Target, the XdhC-CoxI domain-containing protein from Clostridia: MTAEIIQTILDALRNRRKVALVTLCSTDGSTPRKAGAKMLVFPEGNIMGTIGGGSLEYQAIQKALTVLDTGQAVYCTCNLDDLGMVCGGRGTVYIECFGGEI
Starting binder, a nanobody numbered sequentially from its first residue: QVQLVESGGGLVQPGGSLRLSCAASGFTLSRDVFGWFRQDPGKEREFVAALYVDIGRTAYADSVKGRFTISRDNAKNTLYLQMNNPKPEDTAVYYCARWKLGTSYPPDSEDYYWGQGTQVTVSS

Folding the sequences together gives this model.
Amino acid sequence: MTAEIIQTILDALRNRRKVALVTLCSTDGSTPRKAGAKMLVFPEGNIMGTIGGGSLEYQAIQKALTVLDTGQAVYCTCNLDDLGMVCGGRGTVYIECFGGEI
Amino acid sequence: QVQLVESGGGLVQPGGSLRLSCAASGFTLSRDVFGWFRQDPGKEREFVAALYVDIGRTAYADSVKGRFTISRDNAKNTLYLQMNNPKPEDTAVYYCARWKLGTSYPPDSEDYYWGQGTQVTVSS
Repeated sequence: MTAEIIQTILDALRNRRKVALVTLCSTDGSTPRKAGAKMLVFPEGNIMGTIGGGSLEYQAIQKALTVLDTGQAVYCTCNLDDLGMVCGGRGTVYIECFGGEI
Repeated sequence: QVQLVESGGGLVQPGGSLRLSCAASGFTLSRDVFGWFRQDPGKEREFVAALYVDIGRTAYADSVKGRFTISRDNAKNTLYLQMNNPKPEDTAVYYCARWKLGTSYPPDSEDYYWGQGTQVTVSS
């Protein structure tokens, strides 16, 4: 998965096509270990990889679509409000755009 | 149960304008994406524009940004592509499409609902 993500970013840079890379930086509370998880989001809304699924991932996809539009990287907190979360946590993600430069 | 019917294709002069329409059937869900793709003979379909229902945002391929505008009339359940200042390289069959956020990349054609396509030809 990581090799495919890296190759896809390289292809996007080579072809001047946009992709957004979401990296799960940290989690707050009782969450499964996902720090360092990566996901690509494409302008069509498709994804490659995962940062854990659920509402965290859906929120990250929405934020990534905004990053694709603005070109501006973001560092933000998403709420971990899945039904399986006992103590209610938060995930911090870093989202950056590749391939959209001149 | 989802049907997509395109209309409005045809011949347009460079620098002119043309509006494509896509009548959609069925219920719209929050994770739905509506969009346009185009295809030259013998090539893969190329992404043109998308509209994300839940967040109300749009996205465009760099090649059409600033010239094409995607929009939706919720009352008529109709998607539009306004093509301003078209260029000869915009000549293609245009397909209306519907899919969901979070579909795996690369998508199969079966991950999408497609219209039949409408030809757009840009000539002088």

All structures and binding outcomes described here are computed predictions; none of them is a laboratory measurement.

## Gly102

The first design makes one edit to the starting binder, which serves as the running best: glycine 102 to phenylalanine. Gly102 sits in CDR3, where its backbone hydrogen-bonds with the backbone of the target's Gly45.

Glycine 102 to phenylalanine vs. the running best: predicted to be far weaker. The model no longer places residue 102 with any confidence, so the fate of the backbone bond is unclear. A likely reason is size: glycine has no side chain, and phenylalanine brings a bulky ring to a spot where the backbone lies against the target. The starting binder stays the running best.

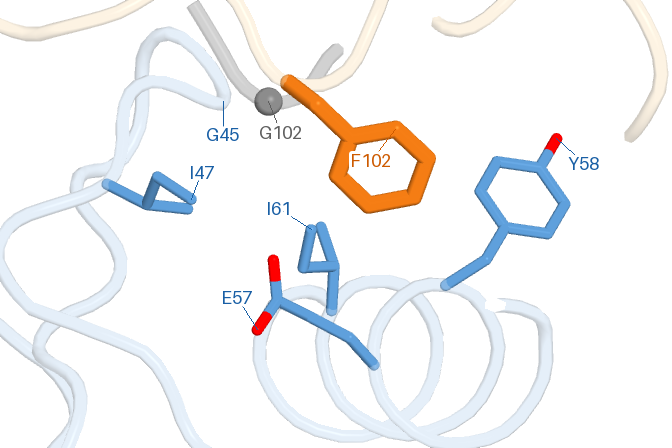
Glycine 102 to phenylalanine, laid onto the earlier design's pose, with the old residue in gray, the new side chain in orange and the target's Gly45, Ile47, Glu57, Tyr58 and Ile61 in blue. Throughout, dashed lines are the polar contacts of just the one model drawn; the text follows the consensus of the predictions, so the two can differ.

## Tyr52

This design edits tyrosine 52 to phenylalanine. Tyr52 is in CDR2. Its side chain hydrogen-bonds to the backbone of the target's Pro43, and its ring packs against the target's Leu65.

Entry for the tyrosine 52 to phenylalanine variant. Predicted verdict: improved binder. Phe52 gives up the hydrogen bond but now packs against the target's Glu44 and Gly45 as well as Leu65, and the binder's Arg57 also comes to rest on Leu65. The edit removes only a hydroxyl, so the gain probably reflects a greasier ring suiting this surface better than a polar one. Phe52 is carried forward.

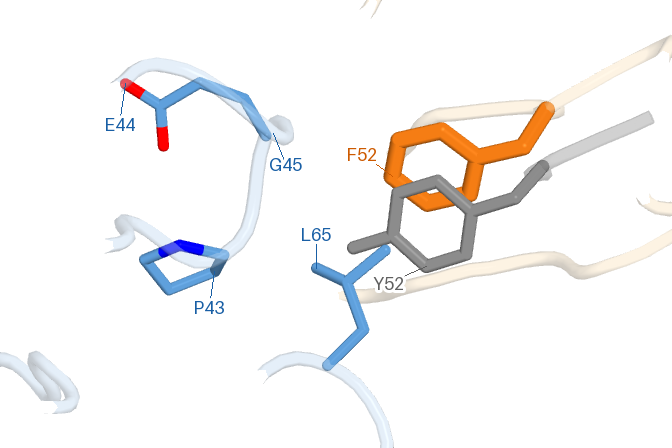
Tyrosine 52 to phenylalanine, beside the target's Pro43, Glu44, Gly45 and Leu65.

## Arg31, Arg57 and Leu101

Three edits come together: arginine 31 to asparagine, arginine 57 to histidine, and leucine 101 to isoleucine. Arg31, in CDR1, packs against the target's Tyr58. Arg57, in CDR2, packs on Leu65, hydrogen-bonds to Thr66 and forms a salt bridge with Asp69, all on the target. Leu101, in CDR3, rests on the target's Gly45, Tyr58 and Ile61.

Evaluated together, these edits give a binder predicted to bind far more weakly than the running best. None of the three new residues is placed reliably. Asparagine and histidine may both be poor stand-ins for arginine's long, charged side chain, but the design cannot say which edit does the harm. None is kept.

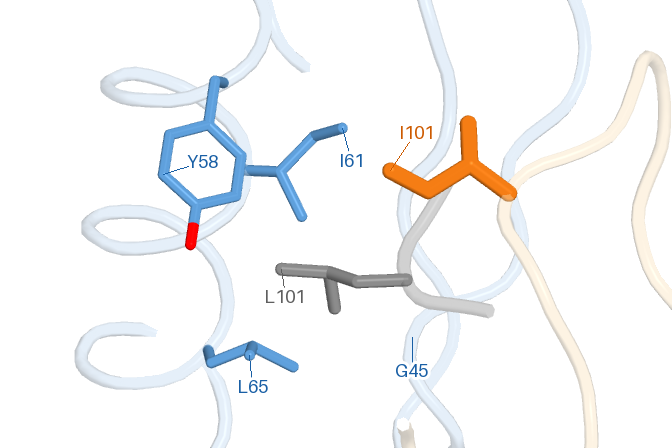
Leucine 101 to isoleucine, laid onto the earlier design's pose, near the target's Gly45, Tyr58, Ile61 and Leu65.

## Arg31, Pro106 and Pro107

Here arginine 31 to asparagine is joined by proline 106 to asparagine and proline 107 to leucine. Arg31 packs against the target's Tyr58. The two prolines, late in CDR3, make only glancing contact: Pro106 with the target's Asn46, Pro107 with its Glu44 and Asn46.

Affinity annotation for the three edits: a large predicted decline from the running best. Asn31 keeps just a faint touch on Tyr58, Asn106 has no lasting contact, and Leu107 grazes Asn46 alone. Elsewhere, the binder's Ile55 loses its packing on the target's Gln62. The shorter asparagine at 31 plausibly covers less of Tyr58, though the edits are not separated. The running best is unchanged.

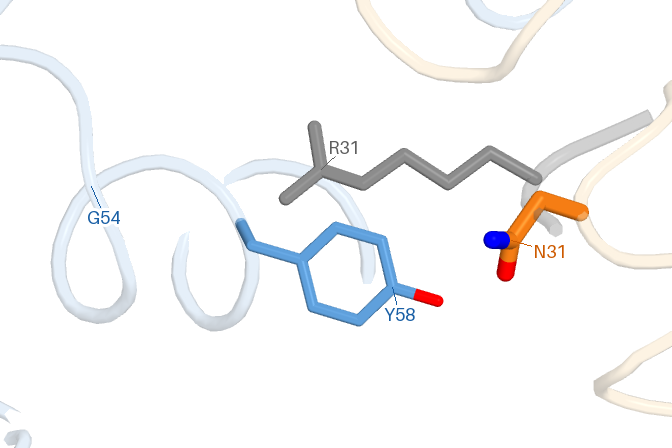
Arginine 31 to asparagine, with the target's Gly54 and Tyr58.

## Asp54, Ser104 and Pro107

The edits are aspartate 54 to isoleucine, serine 104 to valine, and proline 107 to lysine. Asp54, in CDR2, hydrogen-bonds to the target's Tyr58. Ser104, in CDR3, brushes the target's Asn46 and Ile47, and Pro107 brushes Glu44 and Asn46.

Aspartate 54 to isoleucine, serine 104 to valine and proline 107 to lysine vs. the running best: far weaker, by prediction. Val104 does gain packing on Ile47, but Ile54 only skims Tyr58 and Lys107 finds no stable partner. Isoleucine's side chain cannot hydrogen-bond, which may contribute, although the blame cannot be assigned to one edit. All three are dropped.

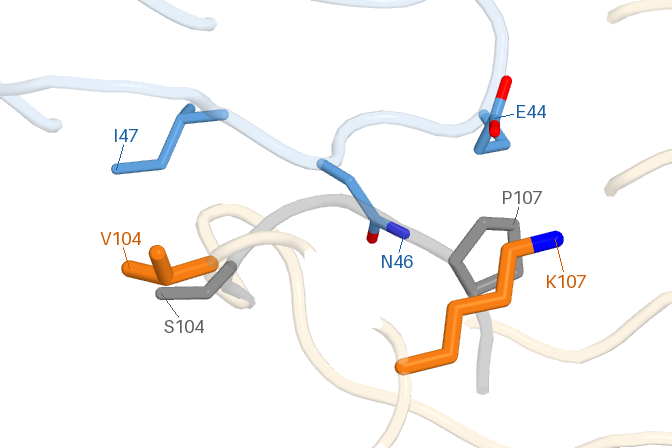
Serine 104 to valine and proline 107 to lysine, with the target's Glu44, Asn46 and Ile47.

## Arg31, Arg57 and Thr103

This design combines arginine 31 to serine, arginine 57 to asparagine, and threonine 103 to asparagine. Arg31 packs on the target's Tyr58, while Arg57 reaches the target's Leu65, Thr66 and Asp69, the last through a salt bridge. Thr103, in CDR3, pairs backbone to backbone with the target's Ile47.

Entry for this triple variant. Predicted verdict: severely impaired binder. The model gives no dependable position for any of the new residues. Two positive charges are gone, and with them the means to form a salt bridge with Asp69; that may matter, but the separate effects stay unknown. The running best stands.

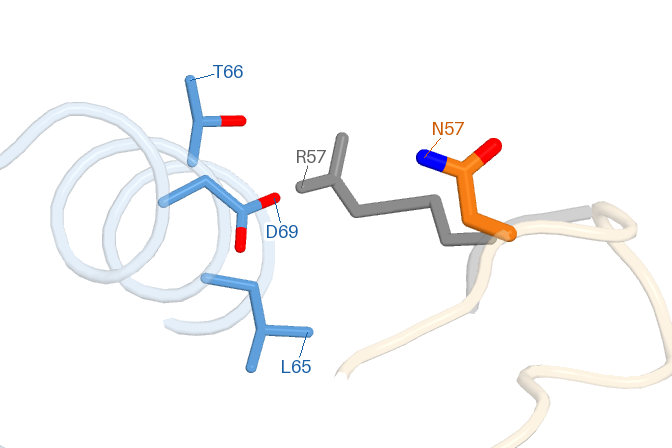
Arginine 57 to asparagine, laid onto the earlier design's pose, near the target's Leu65, Thr66 and Asp69.

## Phe52, Thr103 and Tyr112

Now phenylalanine 52 becomes tryptophan, threonine 103 becomes leucine, and tyrosine 112 becomes phenylalanine. Phe52 packs on the target's Glu44, Gly45 and Leu65. Thr103 shares a backbone pairing with Ile47, and Tyr112, at the end of CDR3, hydrogen-bonds to the target's Asn46.

Evaluated as a set, the edits yield a binder predicted to bind far more weakly than the running best. The new residues cannot be located with confidence. One certain loss is the hydroxyl of Tyr112, without which the side chain cannot hydrogen-bond to Asn46; whether that, the larger ring at 52 or the change at 103 dominates is not resolved. Nothing is carried forward.

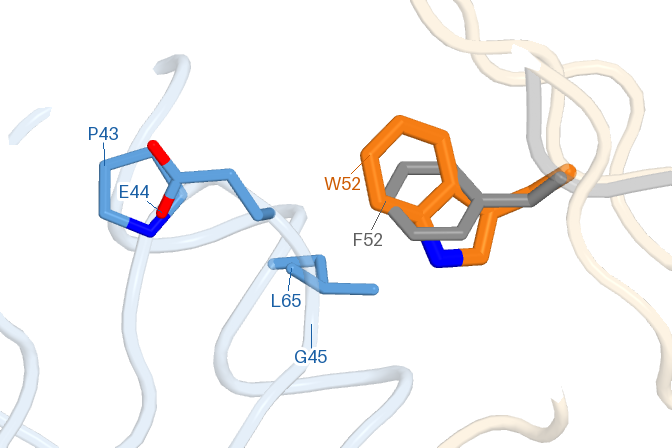
Phenylalanine 52 to tryptophan, with the target's Pro43, Glu44, Gly45 and Leu65.

## Arg31, Asp54 and Gly102

The edits are arginine 31 to tyrosine, aspartate 54 to glutamate, and glycine 102 to tryptophan. Arg31 packs on the target's Tyr58, Asp54 hydrogen-bonds to that same tyrosine, and Gly102 pairs through its backbone with the target's Gly45.

Affinity annotation for this set: a large decline from the running best is predicted. No new residue settles into a trustworthy position. Tryptophan at 102 raises the same concern as phenylalanine did there, a large side chain in place of none, but the other two edits may also contribute. The running best remains in place.

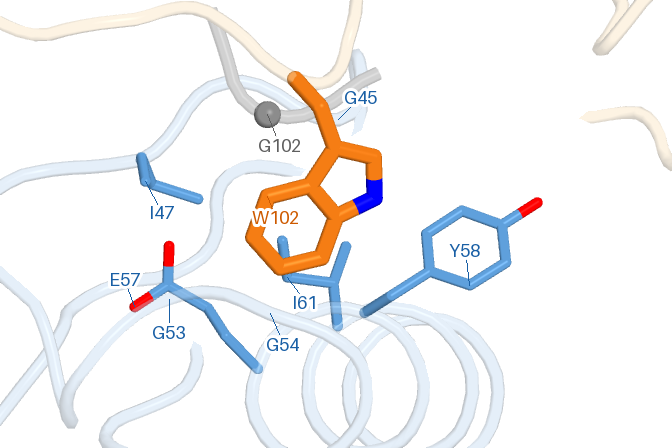
Glycine 102 to tryptophan, laid onto the earlier design's pose, among the target's Gly45, Ile47, Gly53, Gly54, Glu57, Tyr58 and Ile61.

## Trp99, Gly102 and Ser104

Three CDR3 edits are made: tryptophan 99 to phenylalanine, glycine 102 to phenylalanine, and serine 104 to asparagine. Trp99 packs on the target's Glu44 and uses its side chain to hydrogen-bond to that residue's backbone. Gly102 pairs with Gly45, and Ser104 lightly meets Asn46 and Ile47.

These three edits vs. the running best: predicted to be far weaker. The modelled positions of all three are unreliable. Phenylalanine at 102 was costly by itself in the starting binder, so it is a natural suspect. Phenylalanine at 99 also lacks the polar group that tryptophan uses for its hydrogen bond, and its own effect is not isolated. The edits are set aside.

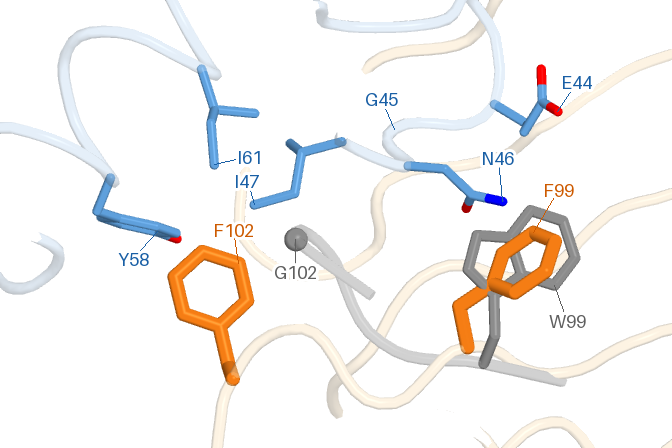
Glycine 102 to phenylalanine and tryptophan 99 to phenylalanine, laid onto the earlier design's pose, with the target's Glu44, Gly45, Asn46, Ile47, Tyr58 and Ile61.

## Arg31, Phe52 and Thr103

This design takes arginine 31 to proline, phenylalanine 52 back to tyrosine, and threonine 103 to arginine. Arg31 covers the target's Tyr58, Phe52 lies on Glu44, Gly45 and Leu65, and Thr103 pairs with the backbone of Ile47.

Entry for this variant. Predicted verdict: badly impaired binder. Again the altered residues have no well-defined placement. The starting binder carried Tyr52 and was only modestly behind the running best, so the reversion alone seems unlikely to account for so large a drop; the changes at 31 and 103 are not told apart. Phe52 stays.

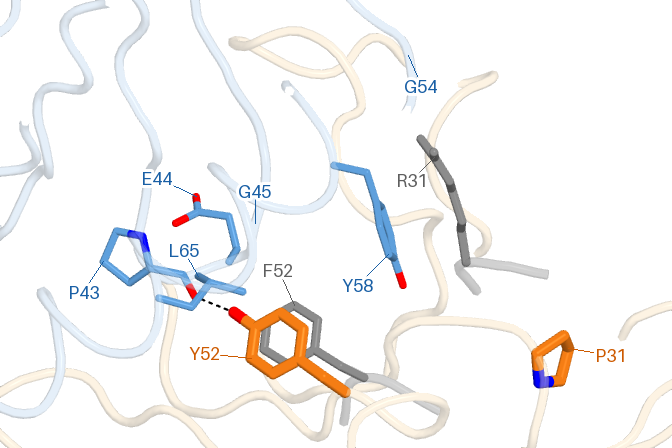
Phenylalanine 52 to tyrosine and arginine 31 to proline, with the target's Pro43, Glu44, Gly45, Gly54, Tyr58 and Leu65.

## Tyr105

A single edit is made in CDR3: tyrosine 105 to serine. Tyr105 packs on the target's Phe42, Asn46 and Met48, and its backbone pairs with that of Ile47.

Evaluated alone, tyrosine 105 to serine gives a binder predicted to bind far more weakly than the running best. Ser105 is not confidently positioned. Serine is small and has no ring, so it probably cannot replace the broad packing of tyrosine on Phe42 and Met48. Tyr105 is retained.

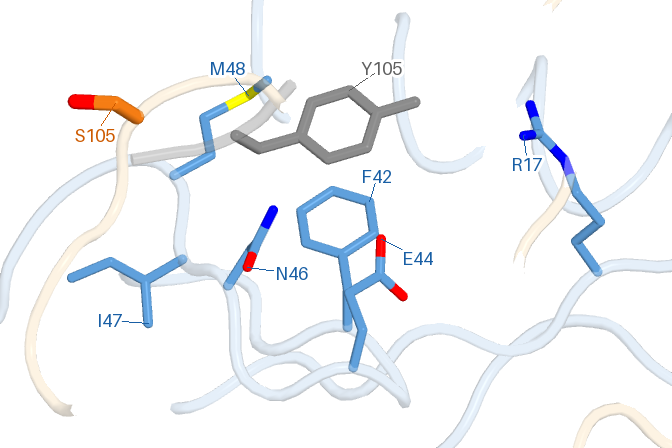
Tyrosine 105 to serine, laid onto the earlier design's pose, with the target's Arg17, Phe42, Glu44, Asn46, Ile47 and Met48.

## Val33, Phe52 and Ile55

The edits are valine 33 to phenylalanine, phenylalanine 52 to isoleucine, and isoleucine 55 to phenylalanine. Val33, in CDR1, has slight contact with the target's Glu44. Phe52 packs on Glu44, Gly45 and Leu65, and Ile55, in CDR2, on Gln62.

Affinity annotation for the three: a large predicted decline from the running best. The model is unsure where any of the new side chains goes. Isoleucine at 52 is greasy but lacks an aromatic ring, which may be part of the trouble; the two added rings could equally be at fault. The running best is kept.

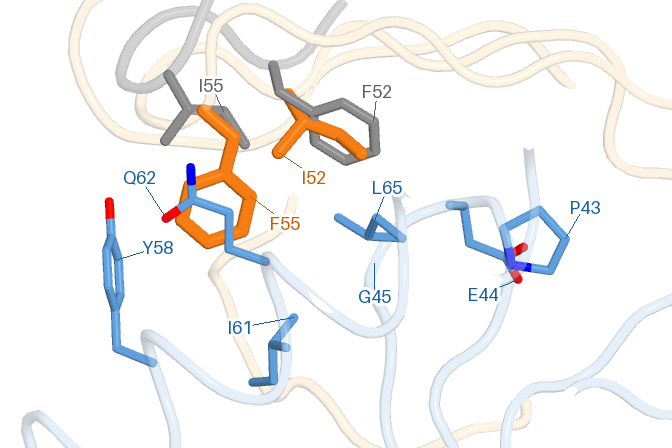
Phenylalanine 52 to isoleucine and isoleucine 55 to phenylalanine, with the target's Pro43, Glu44, Gly45, Tyr58, Ile61, Gln62 and Leu65.

## Arg57, Leu101 and Ser104

Arginine 57 to histidine and leucine 101 to isoleucine return, this time with serine 104 to proline. Arg57 holds the target's Leu65, Thr66 and Asp69; Leu101 rests on Gly45, Tyr58 and Ile61; Ser104 only skims Asn46 and Ile47.

These edits vs. the running best: stronger, by prediction. His57 still packs on Leu65 and Asp69, without the salt bridge or the bond to Thr66. Ile101 keeps Tyr58 and Ile61, and Pro104 has a slight touch on Ile47. The binder's Phe47 loses its packing on Pro43. The contacts, fewer overall, do not explain the gain. The first two edits fared badly alongside asparagine 31, so either that residue hurts or Pro104 helps, or both. All three edits are carried forward.

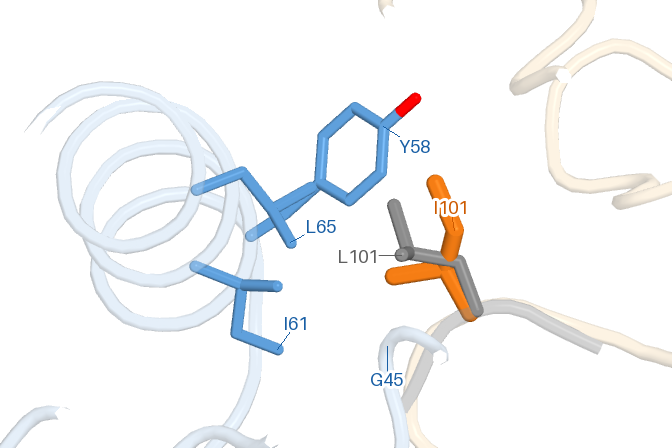
Leucine 101 to isoleucine, with the target's Gly45, Tyr58, Ile61 and Leu65.

## Phe34

This design edits phenylalanine 34 to leucine. Phe34 lies in CDR1 and has no stable contact with the target.

Entry for the phenylalanine 34 to leucine variant. Predicted verdict: equivalent binder. Leu34 stays clear of the target too, which fits the flat result. The model does lose the hydrogen bond from the binder's Asp54 to the target's Tyr58, apparently at no net cost. Phe34 is kept.

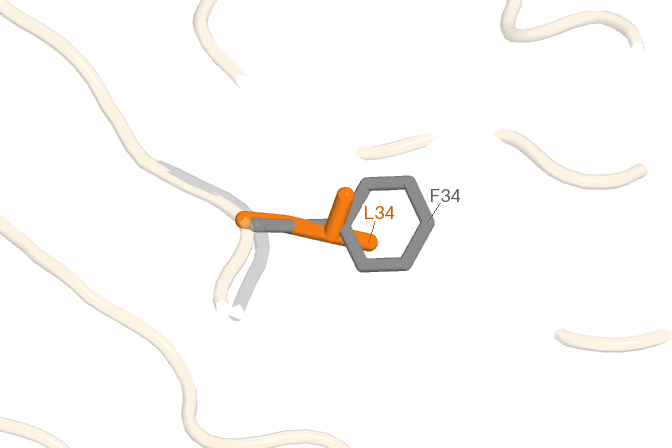
Phenylalanine 34 to leucine, with no target residue close enough to be drawn.

## Tyr105, Pro107 and Glu110

Three CDR3 edits are combined: tyrosine 105 to alanine, proline 107 to leucine, and glutamate 110 to aspartate. Tyr105 packs on the target's Phe42, Asn46 and Met48 and pairs with Ile47. Pro107 grazes Asn46, and Glu110 touches nothing steadily.

Evaluated together, they give a binder predicted to bind more weakly than the running best. Ala105 keeps the backbone pairing and some packing on Phe42 but loses Asn46 and Met48. Leu107 and Asp110 behave as their predecessors did, while the binder's Phe47 regains Pro43. The lost ring at 105 is the likeliest cause, though not a proven one. The edits are not kept.

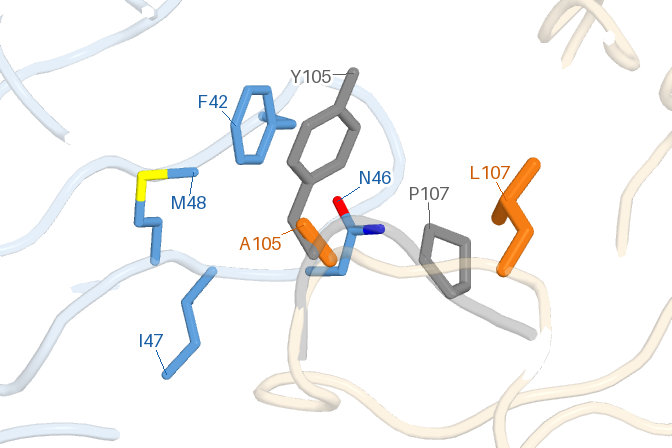
Tyrosine 105 to alanine and proline 107 to leucine, with the target's Phe42, Asn46, Ile47 and Met48.

## Glu110

Glutamate 110 to aspartate is now made alone. Glu110, in CDR3, has no steady contact with the target.

Affinity annotation for glutamate 110 to aspartate: no predicted departure from the running best. Asp110 remains without a contact, and the charge is the same, so little change is reasonable. The Asp54 bond to the target's Tyr58 vanishes here as well. The result also implies that the previous design's decline comes from position 105, position 107 or the combination. Glu110 stays.

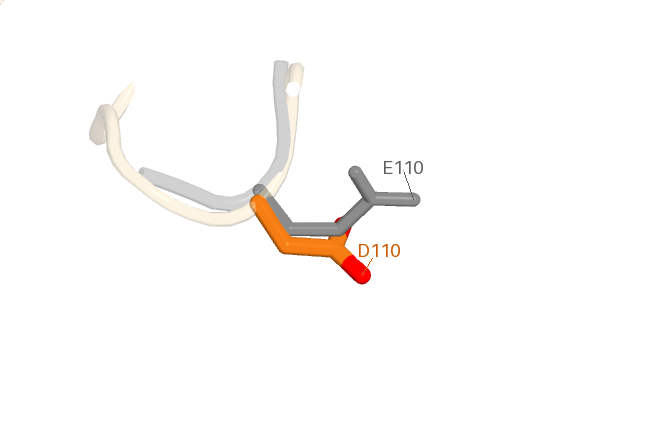
Glutamate 110 to aspartate, with no target residue close enough to be drawn.

## Phe52

One edit is made: phenylalanine 52 to tyrosine. Phe52 packs on the target's Glu44, Gly45 and Leu65.

Phenylalanine 52 to tyrosine vs. the running best: predicted to be weaker. Tyr52 hydrogen-bonds to the backbone of Pro43, Glu44 and Gly45 and still packs on Gly45 and Leu65, but its packing on Glu44 is gone. The added bonds evidently do not pay for the change in the model, perhaps because burying a polar hydroxyl has its own cost. Phe52 stays.

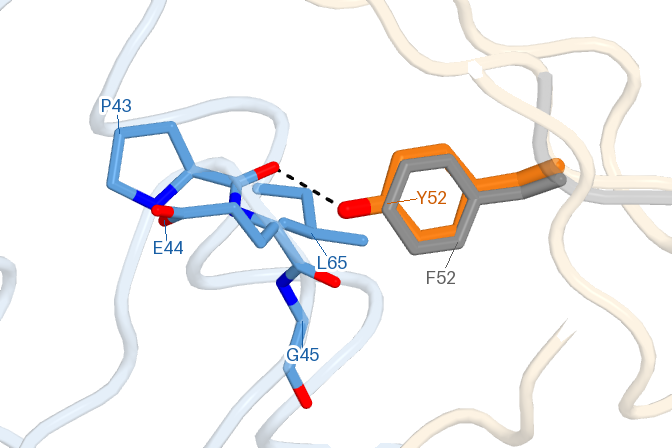
Phenylalanine 52 to tyrosine, with the target's Pro43, Glu44, Gly45 and Leu65.

## The overall best

The best design is the starting binder with tyrosine 52 to phenylalanine, arginine 57 to histidine, leucine 101 to isoleucine and serine 104 to proline. It is predicted to bind far more strongly than the start, through an interface modelled with moderate confidence.

Final sequence: QVQLVESGGGLVQPGGSLRLSCAASGFTLSRDVFGWFRQDPGKEREFVAALFVDIGHTAYADSVKGRFTISRDNAKNTLYLQMNNPKPEDTAVYYCARWKIGTPYPPDSEDYYWGQGTQVTVSS

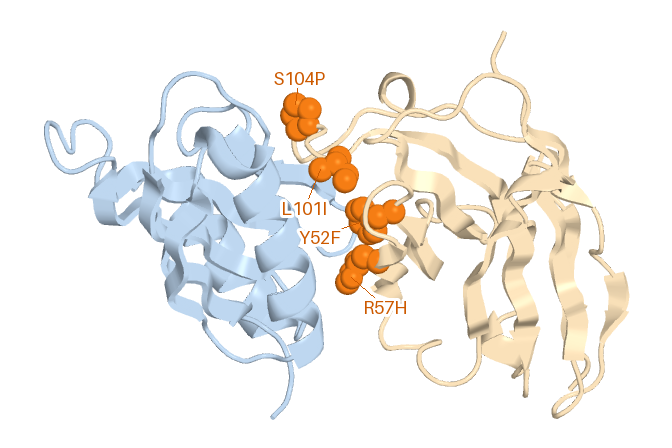
The whole final complex, with the target in pale blue, the binder in pale orange and the side chains that differ from the start as orange spheres.

## What this target wants from a binder

The predictions favor a binder that lines CDR3 along the target's strand from Phe42 to Met48 and sets CDR1 and CDR2 against its helical residues from Tyr58 to Asp69.

Position 52 has the clearest lesson: phenylalanine beats tyrosine in both directions of the swap. Tryptophan and isoleucine appear only in failing sets, so their own effects are open. Position 105 favors tyrosine's large ring. Serine is far weaker alone, and alanine appears in a weaker set.

Position 102 favors glycine. Phenylalanine fails there alone, and both it and tryptophan sit in failing sets, so bulk is best avoided. Thr103 pairs with the target's Ile47 through its backbone; asparagine, leucine and arginine there all belong to failing sets, which counsels caution, not certainty.

Histidine 57, isoleucine 101 and proline 104 are favored as a group, with no individual credit. Arg31 is best left covering the target's Tyr58, since every set that replaces it is far weaker, though it is never tested alone. Trp99 and Tyr112, which hydrogen-bond to Glu44 and Asn46, are also safer kept, on similarly mixed evidence.

Asp54 is a puzzle: its bond to Tyr58 can disappear without predicted cost, yet both sets that replace it fail. Positions 34 and 110, away from the target, tolerate the mild edits tried and offer little to gain.